The starting design is a nanobody set against a mostly helical patch of a DUF4939 domain-containing protein from Salvator merianae. All structures and outcomes here are model predictions, and none comes from an experiment.

Target: MRGCPEHAAGDHHPPMTSQEKPTPKLLLLPEKFDGSRDQLPAFLAQAQLYMQLRPEDFPSDHVKVAFLIGHLTGPAAKWAMPYLLQPSPLLANLNGFMQAMRETWGDPVQAETANRQVR

Starting nanobody: EVQLVESGGGVVQPGGSLRLSCVASRIDFGDSFVAWYRQTPGNQRDWLATILSFGIKIYADSVKGRFTVSRDNAKNTVYLQMNSLRPEDTALYYCRDSDRGYWGQGTLVTVSS

Backbone model:
């Protein structure tokens, strides 16, 4: 199998390119999230972008949530462990899991300010 | 050059078991995001299982309870243990290092009486 997604519809010069060089690990994804509150919005945005750009690697919310957990470290990783040990329904719900992260690590002051500015 | 090599495929009776292996060269799997897929003729590939850091293992509903993914970092290998095999499990099975984007070339599993 060539890794070319089926949604590339061109019949022009099909890019049958396979990468010969080692691909650097995830140029778009930041370093792992450790629980720093001011880094949470950037972490989630970049993780969502990464997953949207590689749909064949993320066939379900289960895989997407597992990917997020795999990119946690320090206090964030310790917080996430109960979801794995007593399987939570949130393992199958990306939006719910991200909301749980925002409730745990989000900045209440920034959320309050952003709501006022949207008005 | 980085290669992922699957092995352990073959012909087995319904209800039987096989263990597939995926060995990496020139990289260490470590805790990387490794997944198993399968493809039948005329169909798109199906995701089966993923293993991640911290021992996280996620399965597709179609194989949950029958398949188990695992890794042995000393051998730089990821496994797929397939139990209670059915004729519909007949397919070409691939591993993928999803962190780095590498695919293996696949190993054929045929389940028939």
């Amino acid at each position: 199998m060539r890794g070319c997604p089926e949604h590339a519809a061109g019949d022009h010069h099909p890019p049958m390119t396979s990468q010969e060089k080692p691909t650097p690990k995830l140029l778009l994804l930041p370093e792992k999230f450790d629980g720093s509150r001011d880094q949470l919005p950037a972490f989630l945005a970049q993780a969502q972008l990464y997953m949207q750009l590689r749909p064949e690697d993320f066939p379900s919310d289960h895989v997407k949530v597992a990917f997020l957990i795999g990119h946690l470290t320090g206090p964030a990783a310790k917080w996430a462990m109960p979801y794995l040990l007593q399987p939570s329904p949130l393992l199958a719900n990306l939006n719910g899991f991200m909301q749980a992260m925002r409730e745990t690590w989000g900045d209440p002051v920034q959320a309050e300010t952003a709501n006022r500015q949207v008005r | 050059e980085v290669q992922l090599v699957e092995s352990g495929g073959g012909v087995v009776q319904p209800g039987g078991s096989l263990r597939l292996s995926c060995v990496a060269s020139r990289i260490d799997f470590g805790d990387s995001f490794v997944a198993w897929y399968r493809q039948t003729p005329g169909n798109q590939r199906d995701w089966l299982a993923t293993i991640l850091s911290f021992g996280i293992k996620i399965y597709a509903d179609s194989v949950k309870g029958r398949f188990t993914v695992s890794r042995d970092n000393a051998k730089n290998t990821v496994y797929l243990q397939m139990n209670s095999l059915r004729p519909e499990d007949t397919a070409l099975y691939y591993c993928r290092d999803s962190d780095r984007g590498y695919w293996g070339q696949g190993t054929l599993v045929t389940v028939s009486s």

Numbering runs sequentially along each chain, not by an antibody scheme. The binder's CDR2 lies along the target's helices: L52 on A66, F54 on M81, I56 on I69 and L84, and I58 on H62 and A66. F33 in CDR1 meets the target's F58 and F67. In the framework, W47 rests on the target's P59 and V63, and Y37 hydrogen-bonds to its E56 backbone. From CDR3, R96 forms a salt bridge and S98 a hydrogen bond with the target's D57.

Every swap is made in the binder and compared with the baseline, the best design so far.

## Step 1

L52F+F54G+S98R+G101D is far less likely to bind, by the model, which cannot place it reliably. It enlarges the side chain on the target's A66, removes the ring on M81, replaces a hydrogen-bond partner of D57 and adds an acid to CDR3. Any of these could be responsible.

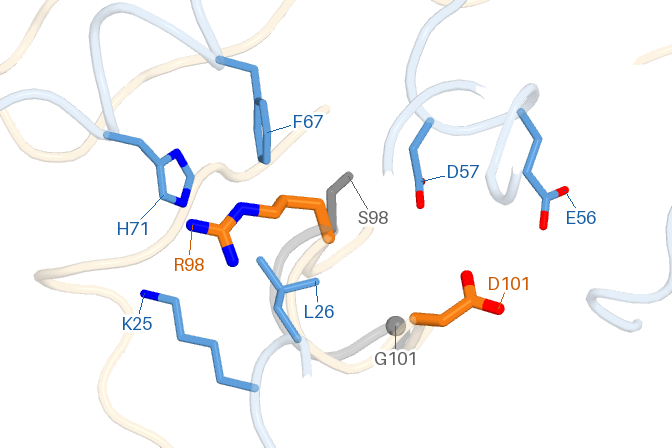
S98R and G101D on the earlier pose near the target's E56, D57 and F67, with old side chains gray, new ones orange and target residues blue. These views use one predicted model apiece and draw its polar contacts as dashes; only those that persist from model to model count as bonds in the text.

## Step 2

F33N+F54L has a large negative predicted effect, and no dependable pose emerges. Both swaps remove aromatic rings from hydrophobic contacts. Small, polar asparagine seems a poor substitute against the target's F58 and F67, though its share is unknown.

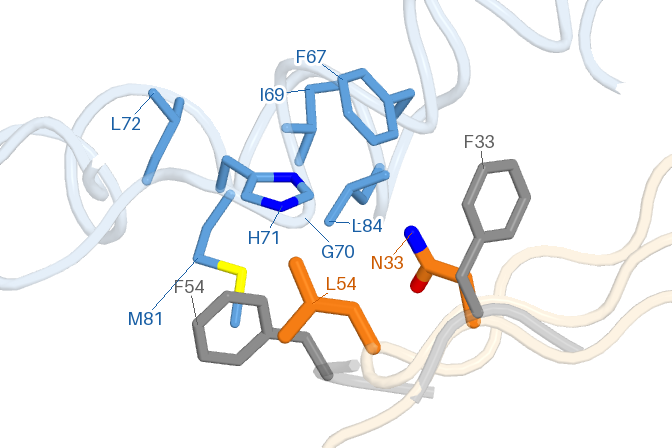
F33N and F54L beside the target's F67, I69 and M81.

## Step 3

T50I+F54W+I58M+D99N ranks far worse, with its placement uncertain. Binder positions 50 and 99 had little contact to lose. Bulkier tryptophan and longer methionine may fit the target's helices poorly, but neither is tested alone.

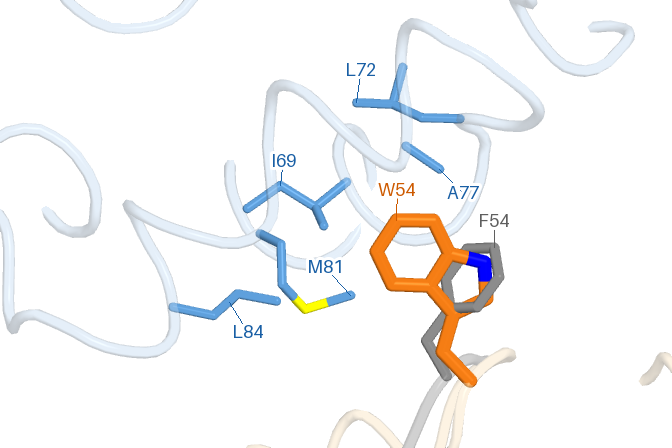
F54W near the target's I69, A77 and M81.

## Step 4

L52K+F54M+I56S+Y102Q is predicted to weaken binding sharply. The model settles on no pose. A charge replaces the leucine on the target's A66, a hydroxyl faces I69 and L84, and the ring on M81 goes, plausibly spoiling CDR2's hydrophobic face.

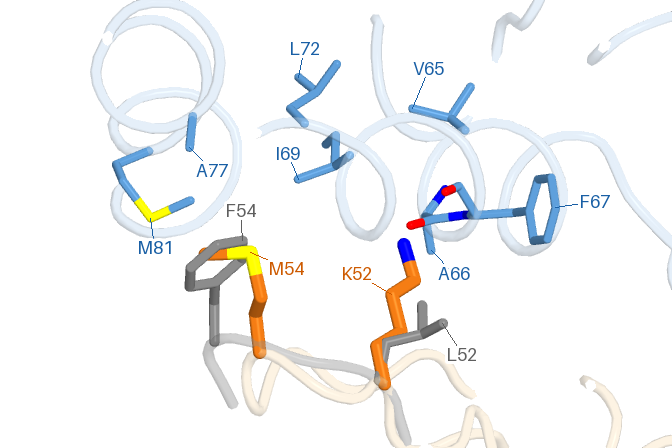
L52K and F54M on the earlier pose, near the target's A66, I69 and M81.

## Step 5

G101D alone ranks far worse and leaves the pose unresolved. The glycine made no consistent contact, so lost packing cannot explain this. CDR3 may need its flexibility, or the acid may be unwelcome near the target's E56 and D57.

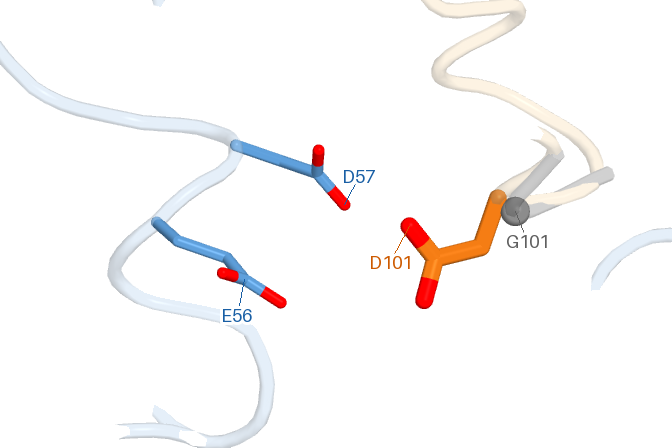
G101D on the earlier pose, with the target's E56 and D57.

## Step 6

For I56S+R100D the predicted effect is negative, again without a reliable pose. Serine cannot cover the target's I69 and L84 as isoleucine does. The binder's R100 only grazed the target's T23, but reversing its charge could matter too.

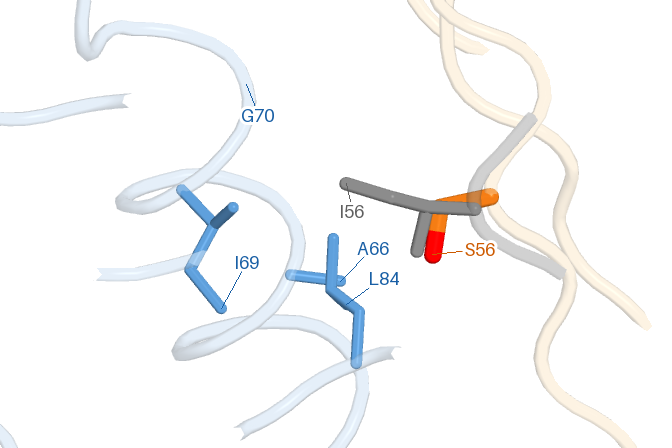
I56S next to the target's A66, I69 and L84.

## Step 7

D28T leaves the ranking essentially unchanged. The binder moves somewhat, but neither side chain at this CDR1 position holds a lasting contact. The swap is not kept.

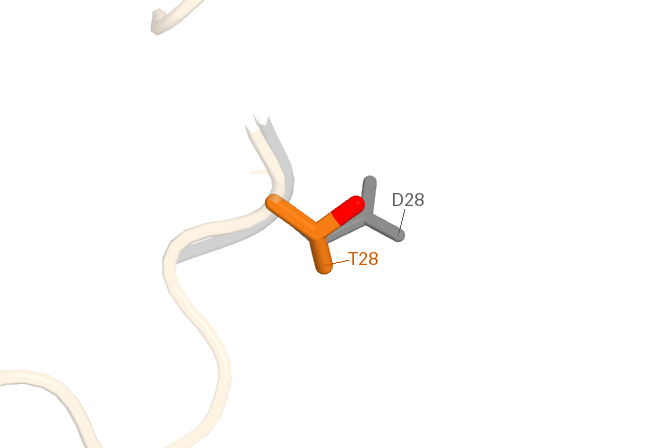
D28T, with the old binder laid onto the new pose and no target residue close enough to draw.

## Step 8

With F33L+L52K+F54L+I58S, binding is much less likely by the model, and the placement is unclear. The swaps shrink the contacts with the target's F58, F67 and M81, and bring lysine and serine to A66. Lost hydrophobic coverage is a reasonable guess at the cause.

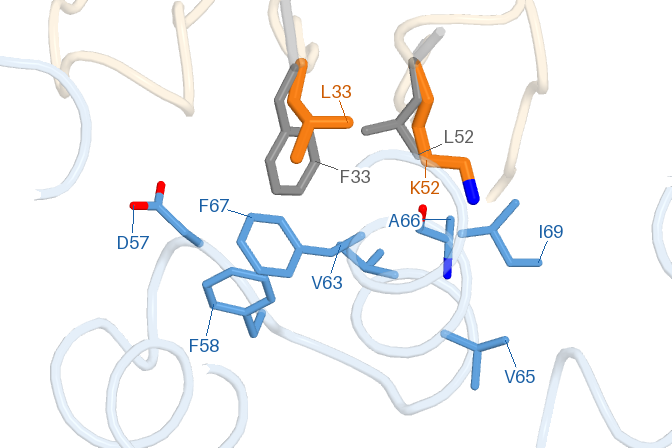
F33L and L52K on the earlier pose, near the target's F58, A66 and F67.

## Step 9

S98N ranks worse, and the model loses its hold on the pose. Serine sat against the target's D57 and hydrogen-bonded to it. Asparagine can also donate a hydrogen bond, so its greater size or different geometry may be the trouble.

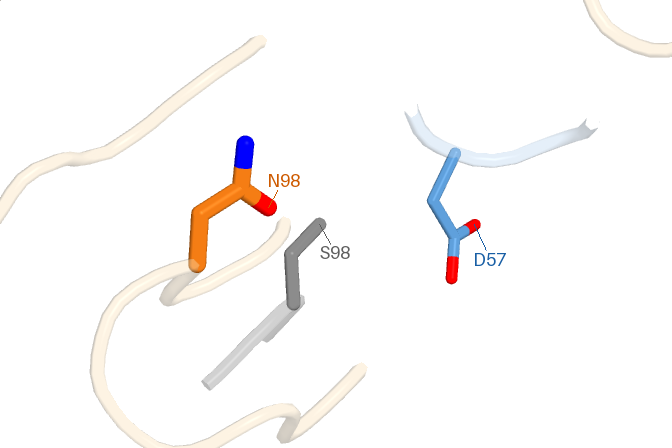
S98N beside the target's D57.

## Step 10

I58Y+Y102V has a strongly negative predicted effect and yields no trustworthy pose. The binder's Y102 only brushed the target's P22, so suspicion falls on the new ring, which may be too large for isoleucine's place against H62 and A66.

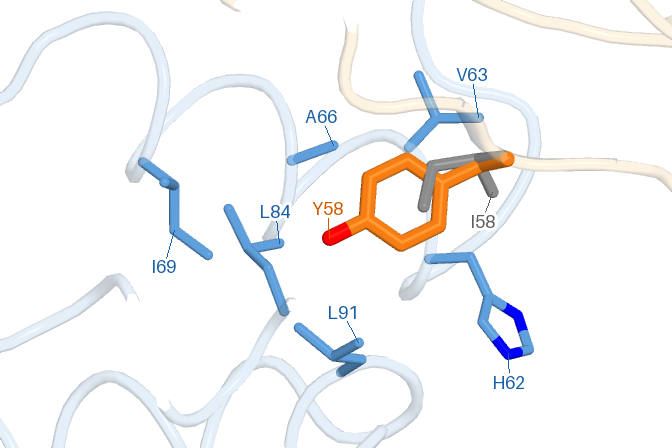
I58Y on the earlier pose, near the target's H62, V63 and A66.

## Step 11

S53R+I58V ranks far better and becomes the baseline. Serine only skimmed the target's G70, whereas arginine lies against it and hydrogen-bonds to its backbone. It also rests against the target's K32, despite their shared positive charge.

The binder adjusts its position, and the smaller V58 keeps the target's H62 while trading A66 for V63. Arginine's reach, valine's compactness or both could explain the gain.

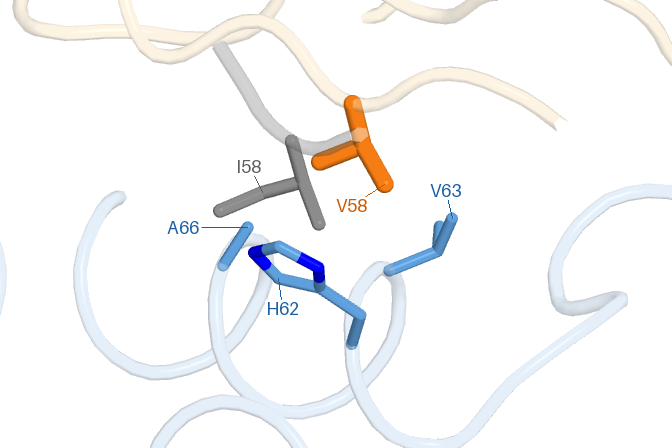
I58V with the target's H62, V63 and A66.

## Step 12

F54Y is predicted to strengthen binding and is carried forward. In the baseline, phenylalanine touches the target's I69, G70 and M81. Tyrosine keeps these, reaches A77 and hydrogen-bonds to the L72 backbone. The likely advantage is a hydroxyl that finds a partner while the ring stays put.

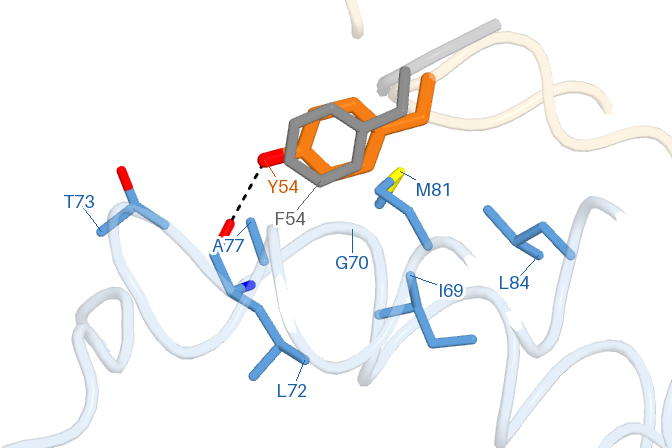
F54Y among the target's I69, G70, L72, A77 and M81.

## Step 13

G101D, now on the updated baseline, is much less likely to bind by the model. Glycine's faint contact with the target's R54 disappears and the binder moves. Its Y37 gains contact with the target's D57 but loses the hydrogen bond to E56, while its F33 leaves V63 and its Y54 leaves I69. The cost appears to spread across the interface.

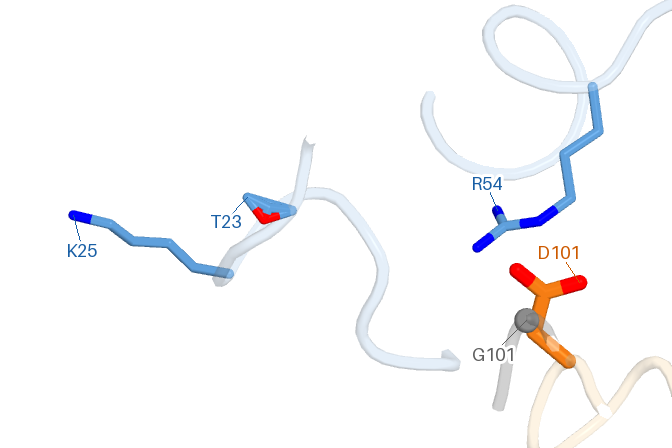
G101D near the target's T23, K25 and R54.

## Step 14

R100Y+G101D also ranks far worse. The tyrosine just grazes the target's K25. In an altered pose, the aspartate forms a salt bridge with the target's R54, and the binder's R53 bonds to the L72 backbone, but its S98 no longer nestles against D57. Finding a charge partner does not rescue the aspartate, which hints that glycine's size or flexibility matters.

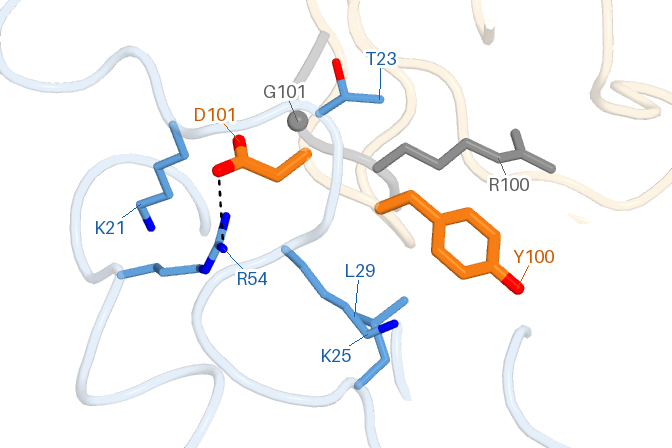
R100Y and G101D near the target's K25, L29 and R54.

## Step 15

The predicted effect of T50I+I56V+R96N+Y102F is large and negative. The binder adopts a different pose, with I50 on the target's P89 and L90, and V56 on Q99 and N115 instead of A66, I69 and L84. Its R96 had formed salt bridges with the target's E56 and D57, whereas N96, like F102, holds no regular contact. Losing that charged anchor may have let the binder wander, though no variant isolates it.

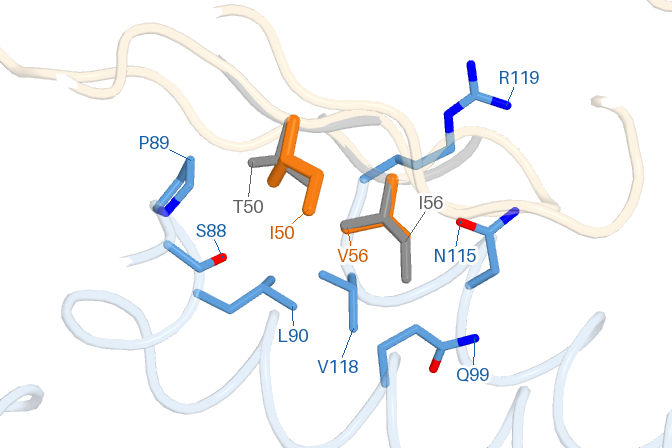
T50I and I56V, with the old binder laid onto the new pose, near the target's P89, L90, Q99 and N115.

## Step 16

G55D+D99Y+R100Y+Y102K ranks better and becomes the baseline. The binder's D99 touched the target's L29, and its R100 had no stable partner. Both new tyrosines lie against the target's L26, a natural match for aromatic rings. D55 and K102 make no lasting contact.

Elsewhere, the binder's D31 gains a salt bridge with the target's K32, and its R53 a hydrogen bond to the L72 backbone. The credit belongs to the set, although R100Y's presence here points to G101D as the liability in step 14.

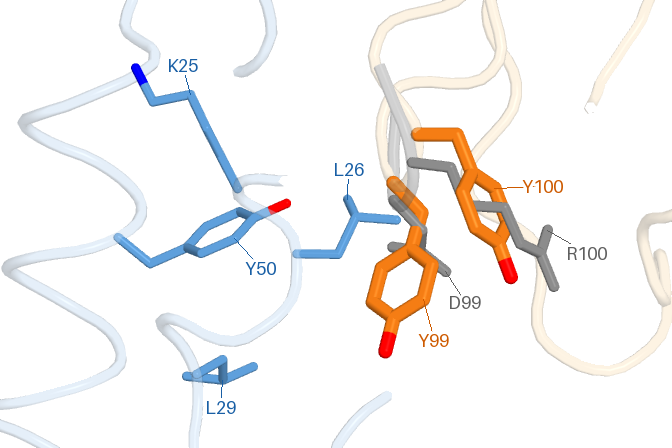
D99Y and R100Y near the target's K25, L26 and L29.

## Step 17

F33L+Y54K+V58I+Y100W is predicted to weaken binding greatly. Leucine keeps the target's F58 but loses D57, V63 and F67. Lysine keeps only G70, giving up tyrosine's other packing and its backbone hydrogen bond. I58 adds contact with the target's A66, and W100 stays on L26.

The binder's R96 gains packing against the target's D57, but its D31 and R53 both lose K32, and R53 loses its bond to L72. The missing rings at 33 and 54 are the likeliest causes.

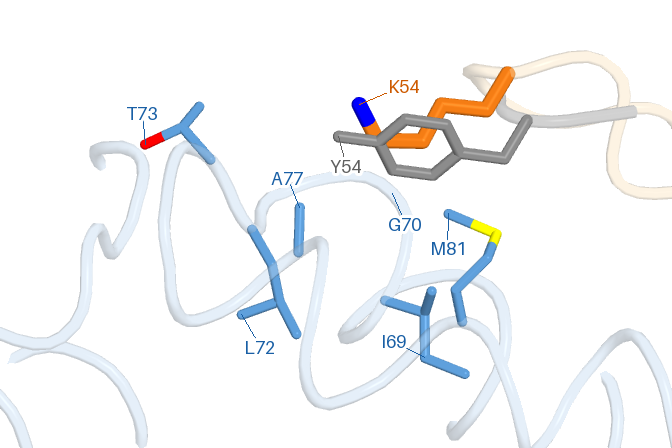
Y54K with the target's I69, G70, L72 and M81.

## What this target wants

The best design is the one from step 16, carrying S53R+F54Y+G55D+I58V+D99Y+R100Y+Y102K. It ranks far better than the start, and the model is confident of its interface.

Final nanobody: EVQLVESGGGVVQPGGSLRLSCVASRIDFGDSFVAWYRQTPGNQRDWLATILRYDIKVYADSVKGRFTVSRDNAKNTVYLQMNSLRPEDTALYYCRDSYYGKWGQGTLVTVSS

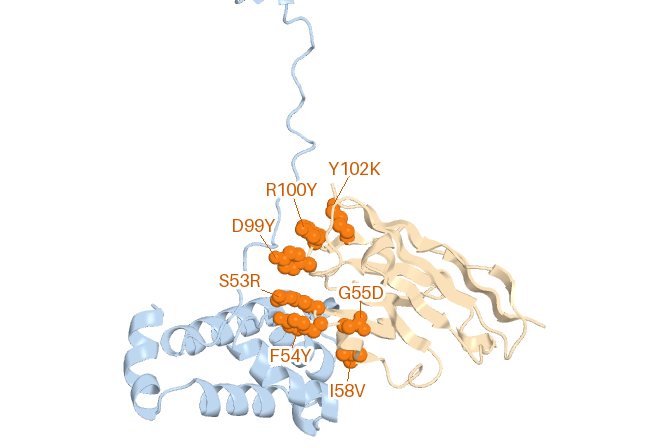
The final complex, with the target pale blue, the binder pale orange and side chains that differ from the start as orange spheres.

The predictions favor a hydrophobic core over the target's helices: the binder's F33 against F58, V63 and F67, W47 against P59 and V63, and the aliphatic L52, I56 and V58 along the stretch from H62 to I69. At binder position 54 they favor tyrosine, which covers M81 and bonds to the L72 backbone.

Around that core, the favored design has polar anchors. Its R53 reaches the target's G70 and L72 backbone, D31 pairs with K32, and Y37, R96 and a small S98 hold the acidic E56 and D57. Its tyrosines at 99 and 100 cover the target's L26, though their support comes from a combined swap.

The clearest things to avoid are aspartate in place of the binder's G101 and asparagine in place of its S98, each unfavorable alone. Combined swaps also argue, less directly, against removing the rings at 33 and 54, putting polar side chains at 52 or 56, enlarging 58, or giving up the positive charge at 96.